The target is an AsnC family transcriptional regulator from Chloroflexota.

Target sequence: MPIKAYILVETSVGQTLTVVDTIRGFEGIDIVDVVTGPYDIIAIFHAKDMTEIGTLVTEKIHNVDGVLRAVTCIATGN

Starting antibody Fv, with heavy (HC) and light (LC) chains each numbered sequentially: VH: EVQLQESGTELVKPGASVKISCKASGYEFTNRLMHWVKQRPEQGLEWIGYIFPDRGSAKYNEKFKVKATLTADQSSSTAYMQLNSLTSEDSAVYFCKRRINAEYYEDYWGQGTTLTVSS VL: DIELTQSPSSLSASLGGKVTITCKASQDVLYIRGWYQHKPGKGPRLLIHYGDDLQPGIPSRFRGSGSGRDYSFSISNLEGGDIATYYCLQYYTGRTFGGGTKLEIK

Nothing here comes from an assay: every structure and every effect on binding is a model's prediction.

The first mutant is LC Y92F. The tyrosine, in CDR-L3, packs against target T55 and K60 and hydrogen-bonds to E59. The mutation leaves predicted binding about unchanged, and the starting design remains the reference. Phenylalanine keeps only a backbone hydrogen bond to target K60, so the hydroxyl seems dispensable.

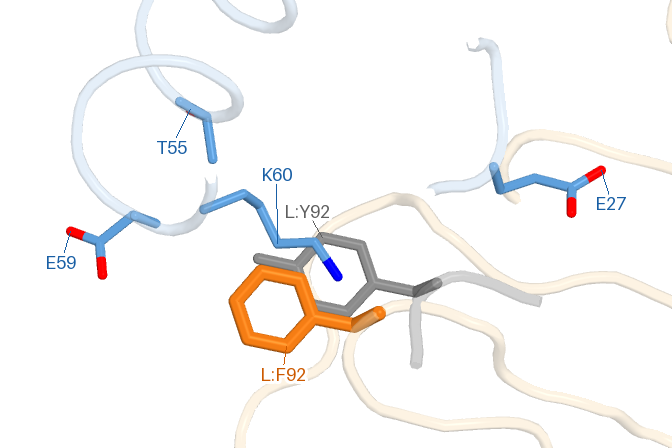
LC Y92F near target T55, E59 and K60, with the old side chain gray, the new one orange and target residues blue. Only one of the repeated predictions is pictured each time, with dashes for its possible hydrogen bonds; a bond that most other predictions lack is treated as absent in the text.

Next is HC A102L + LC Y50E + LC Y91L. These positions respectively graze target H46, rest on K48 and rest on E27. The prediction flags a large affinity loss. No reliable complex emerges, so we cannot tell which mutation is responsible.

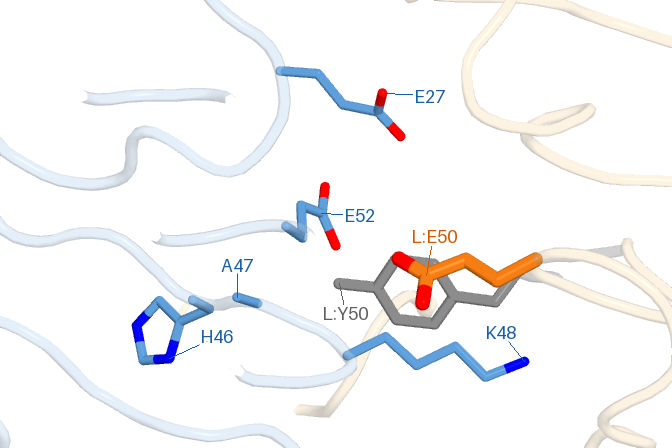
LC Y50E, laid onto the reference pose, near target H46, K48 and E52.

LC Y31, in CDR-L1, lies against target K48 and hydrogen-bonds to D49. If you make LC Y31G, predicted binding goes down sharply. The model cannot place the antibody with confidence. Glycine removes the side chain and loosens the loop, and either effect could matter.

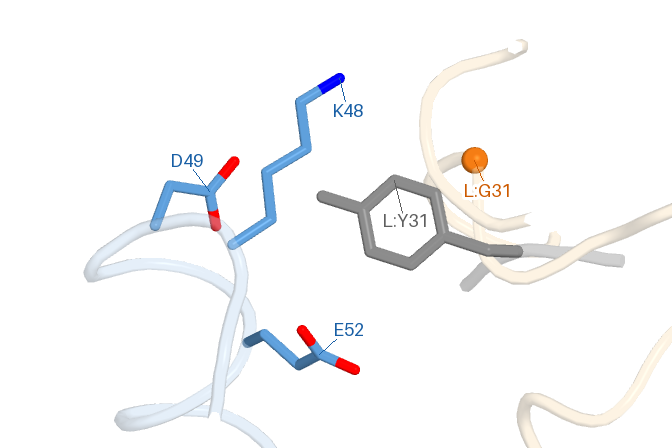
LC Y31G near target K48, D49 and E52.

In HC R55Q + LC L30A + LC D52N, the arginine touches target L17 and pairs with D21, the leucine contacts E52 and T55, and the aspartate pairs with K48. The combination greatly weakens predicted binding. The pose becomes uncertain, plausibly because charge pairing and packing are stripped away together.

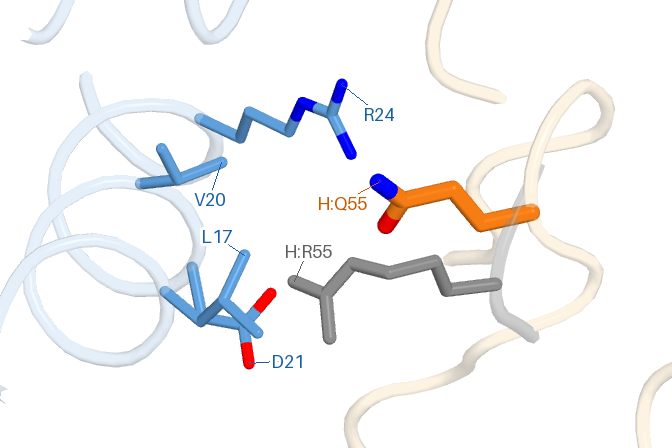
HC R55Q near target L17, D21 and R24.

HC R99K alters a CDR-H3 residue with no steady target contact. The prediction is an affinity gain, and this mutant becomes the reference. The lysine hydrogen-bonds to the backbone of target R24, F26 and I29. Its compact ammonium group probably fits among these carbonyls better than arginine's broad guanidinium. HC A102 also settles against target G28 and forms a backbone hydrogen bond to D30, while HC F52 gains contact with target D21.

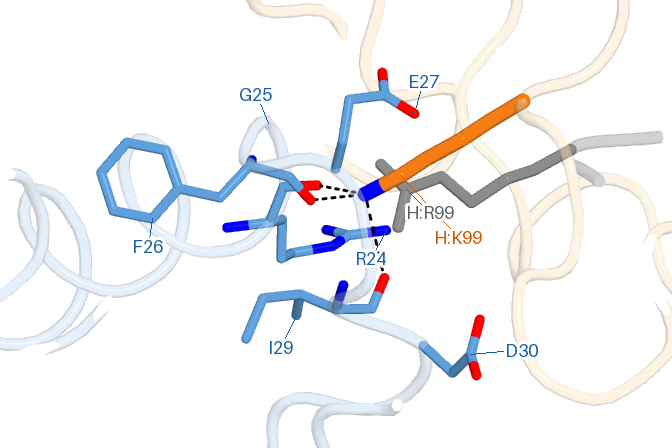
HC R99K near target R24, F26 and I29.

Now take HC A102R + LC Y31V + LC R33I. The alanine sits on target G28, the tyrosine contacts K48 and D49, and the arginine pairs with E52. With these mutations, predicted binding drops steeply. No dependable pose remains. Crowding at HC 102 and lost LC contacts are both possible causes.

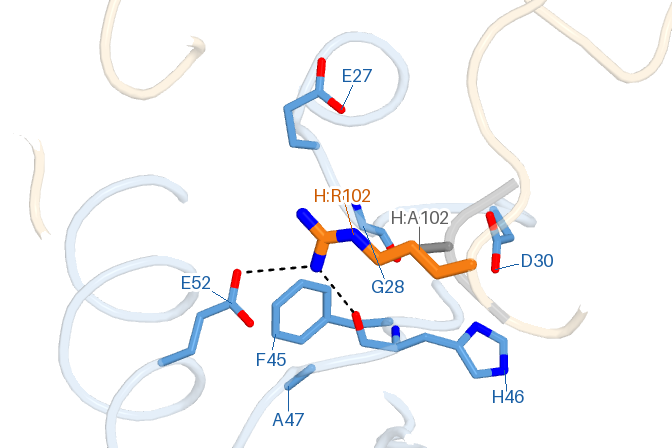
HC A102R near target G28, D30 and H46.

HC E103D + LC L30A + LC D53T changes residues that respectively lean on target H46, touch T51 and E52, and form a salt bridge with K48. This mutant is predicted to bind much more weakly. Its placement is unresolved, though the shorter side chains may simply fail to reach their partners.

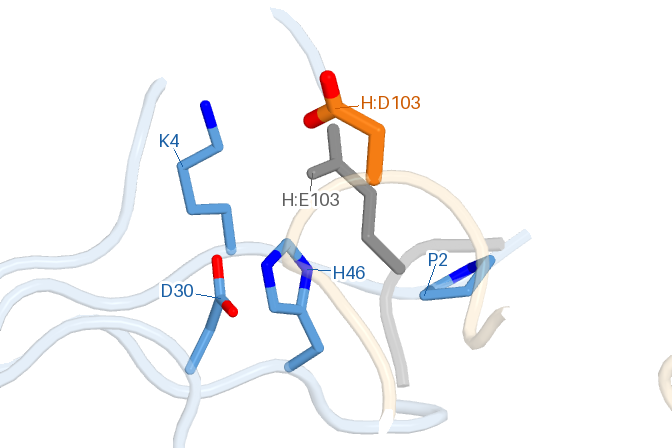
HC E103D near target D30 and H46.

LC R33T + LC D53Y + LC Y91F replaces the salt-bridge partners of target E52 and K48, along with the ring against E27. The model flags a major affinity loss. It offers no trustworthy structure, so lost charge pairing is only a candidate explanation.

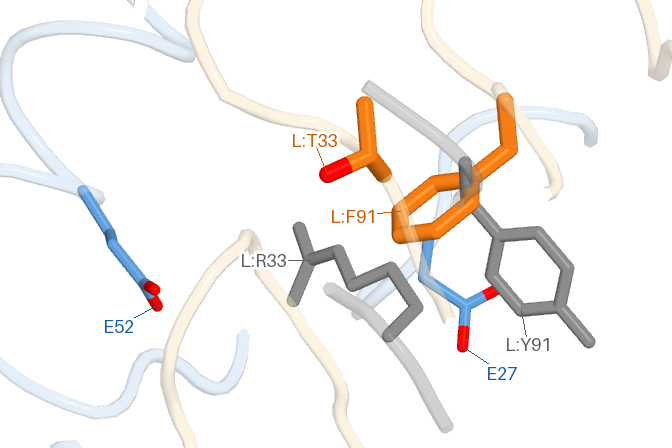
LC Y91F and LC R33T near target E27 and E52.

Consider LC L30I + LC Y31F + LC Y92M. The old residues meet target T51 and E52, K48 and D49, and T55, E59 and K60, respectively. Make all three mutations and predicted binding falls a long way. The pose is again uncertain, which suggests that hydrophobic character alone cannot preserve this patch.

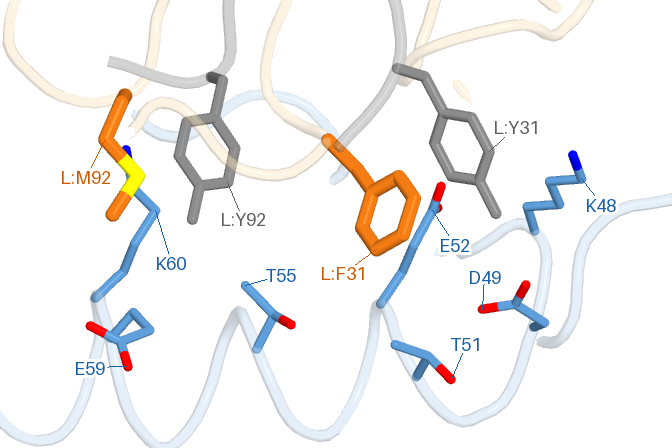
LC Y92M and LC Y31F near target K48, D49, T55, E59 and K60.

In HC Y105L + LC L30N + LC Y31K, the HC tyrosine has no stable contact, while the LC pair covers target K48, D49, T51 and E52. The set strongly weakens predicted binding. No convincing complex forms, possibly because flexible or polar replacements cannot reproduce the CDR-L1 packing.

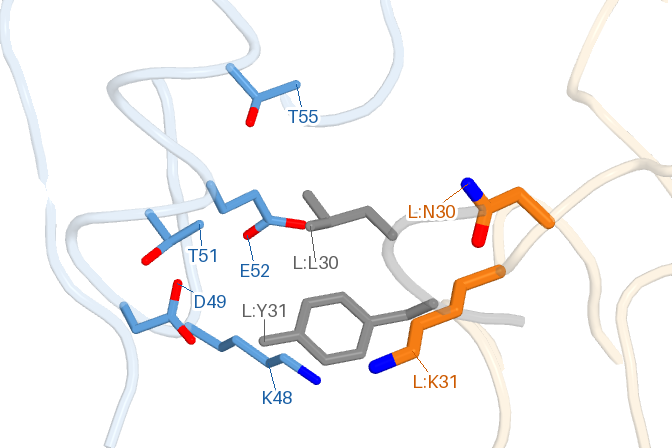
LC Y31K and LC L30N near target K48, D49, T51 and E52.

HC R32Y + HC L33V + HC S57A alters a light contact with target D30, light contacts with R24 and G25, and a hydrogen bond to D21. The forecast is an affinity loss. The new tyrosine finds no steady partner, and valine and alanine only brush target R24 and D21. HC Y105 gains contact with target P2, but this apparently does not offset the lost polar interactions.

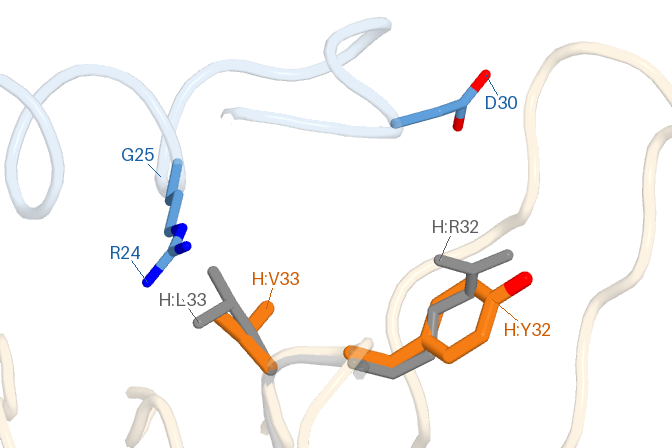
HC L33V and HC R32Y near target R24, G25 and D30.

LC Y50, in CDR-L2, rests against target K48. If you make LC Y50M, predicted binding goes down. Methionine still packs there, and LC Y31 gains contact with target E52, so the contacts do not explain the result. A ring may support the lysine better than a flexible chain does.

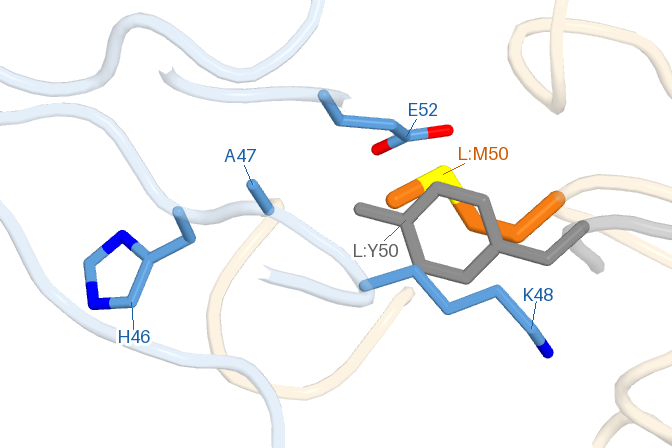
LC Y50M near target H46, K48 and E52.

LC R95K changes a CDR-L3 arginine that pairs with target E27 and hydrogen-bonds to the G25 backbone. It leaves predicted binding essentially unchanged, and the reference stands. Lysine only skims target E27, so those interactions may add little, or the retained charge may suffice.

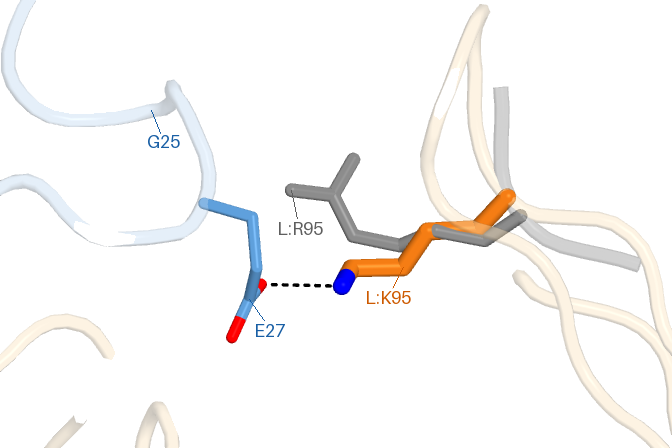
LC R95K near target G25 and E27.

HC R55Y + LC L30F + LC Y31V replaces the salt-bridge partner of target D21 and the CDR-L1 pair over K48, D49, T51 and E52. The prediction points to a severe affinity loss. There is no credible pose to inspect, although removing LC Y31 fits the earlier glycine result.

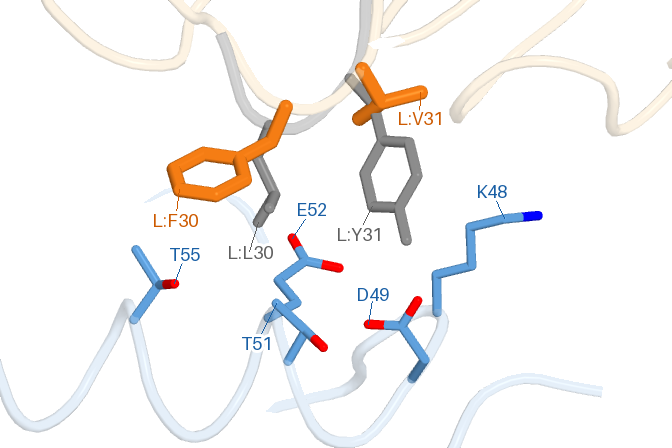
LC L30F and LC Y31V, laid onto the reference pose, near target K48, D49, T51 and E52.

HC F52, in CDR-H2, lies against target D21 and R24 on a helix. If you make HC F52D, predicted binding goes up substantially, and this becomes the reference. The aspartate forms a salt bridge with target R24. That pairing apparently outweighs the lost ring, the nearby like charge of target D21, and the loss of the bridge between LC R33 and target E52.

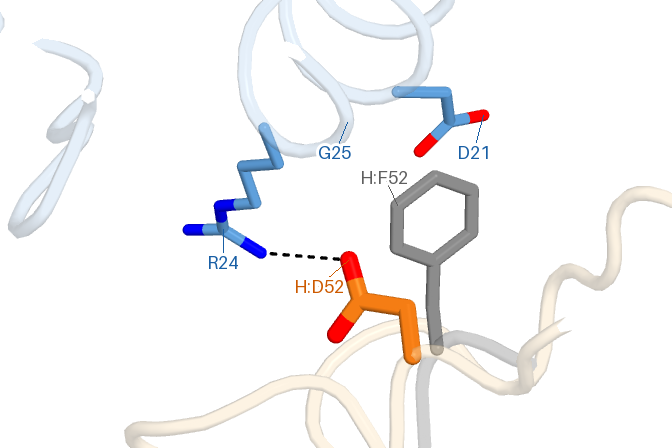
HC F52D near target D21, R24 and G25.

LC Y91G removes the CDR-L3 ring that rests on target E27. It markedly weakens predicted binding. The model finds no secure placement, perhaps because glycine leaves a gap or loosens the loop in this setting.

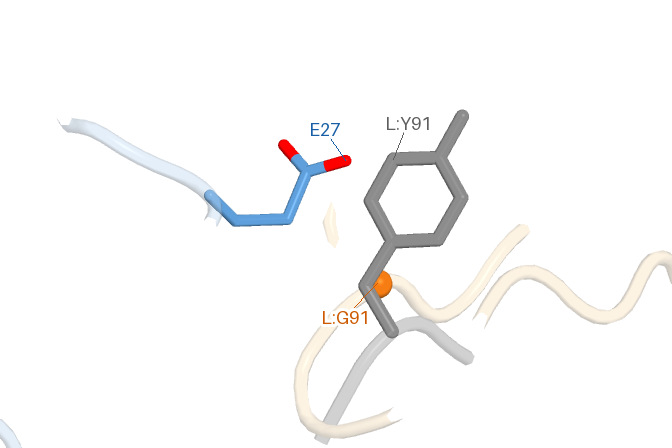
LC Y91G near target E27.

In HC D54E + LC I32G + LC Y91G, the aspartate pairs with target R24, the isoleucine has no steady contact, and the tyrosine rests on E27. The prediction flags an affinity gain, and the mutant becomes the reference. Glutamate keeps the salt bridge, and both glycines just graze target E27. LC Y31 now packs against E27 and hydrogen-bonds to its backbone, while HC Y105 reaches target P2. LC L30 and LC Y50 lose contact with target E52, and LC D53 loses its bridge to K48.

The glycines may together let LC Y31 shift into the vacated space, which would explain why LC Y91G fares differently here. Still, no single mutation can take the credit.

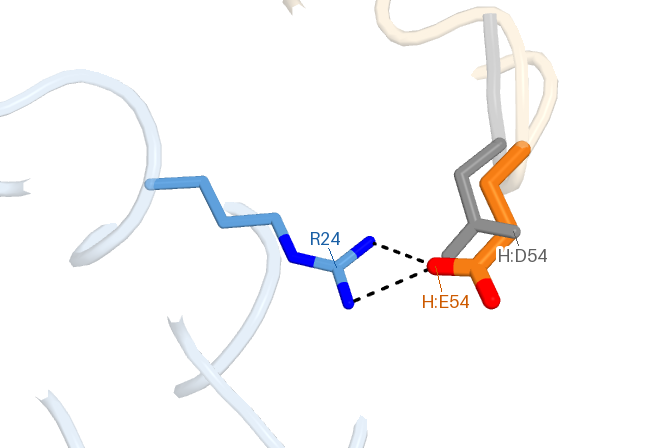
HC D54E near target R24.

This mutant is the best overall, with a confidently modelled interface and much stronger predicted binding than the start. It carries HC F52D + HC D54E + HC R99K + LC I32G + LC Y91G.

Final sequence: VH: EVQLQESGTELVKPGASVKISCKASGYEFTNRLMHWVKQRPEQGLEWIGYIDPERGSAKYNEKFKVKATLTADQSSSTAYMQLNSLTSEDSAVYFCKRKINAEYYEDYWGQGTTLTVSS VL: DIELTQSPSSLSASLGGKVTITCKASQDVLYGRGWYQHKPGKGPRLLIHYGDDLQPGIPSRFRGSGSGRDYSFSISNLEGGDIATYYCLQGYTGRTFGGGTKLEIK

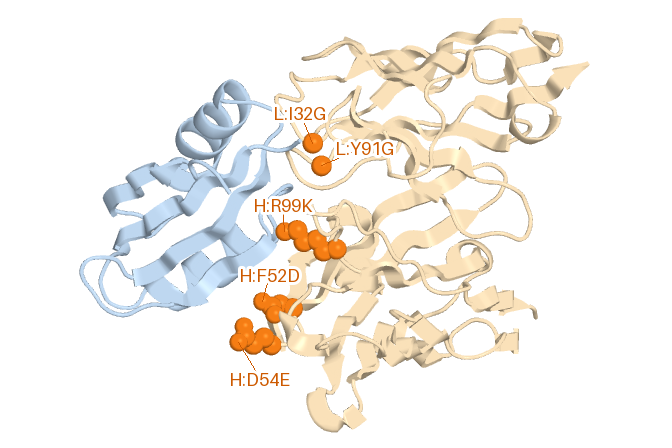
The final complex, with the target pale blue, the binder pale orange and the side chains that differ from the start shown as orange spheres.

For the heavy chain, the predictions favor lysine at HC 99 to meet the backbone of target R24, F26 and I29, and aspartate at HC 52 to pair with target R24. These are the best-isolated gains. The final design also keeps an acid at HC 54 for target R24, HC R55 and HC S57 for D21, HC R32 for D30, and a small HC A102 against G28, though none of these was tested alone.

For the light chain, they favor tyrosine at LC 31, finally nestled among target E27, F45, E52 and T55, and tyrosine at LC 50 against target K48, with LC D52 supplying a countercharge. LC 92 tolerates phenylalanine, and LC 95 tolerates lysine. The predictions argue against replacing LC Y31, putting methionine at LC 50, removing several salt bridges at once, or introducing LC Y91G without its accompanying mutations.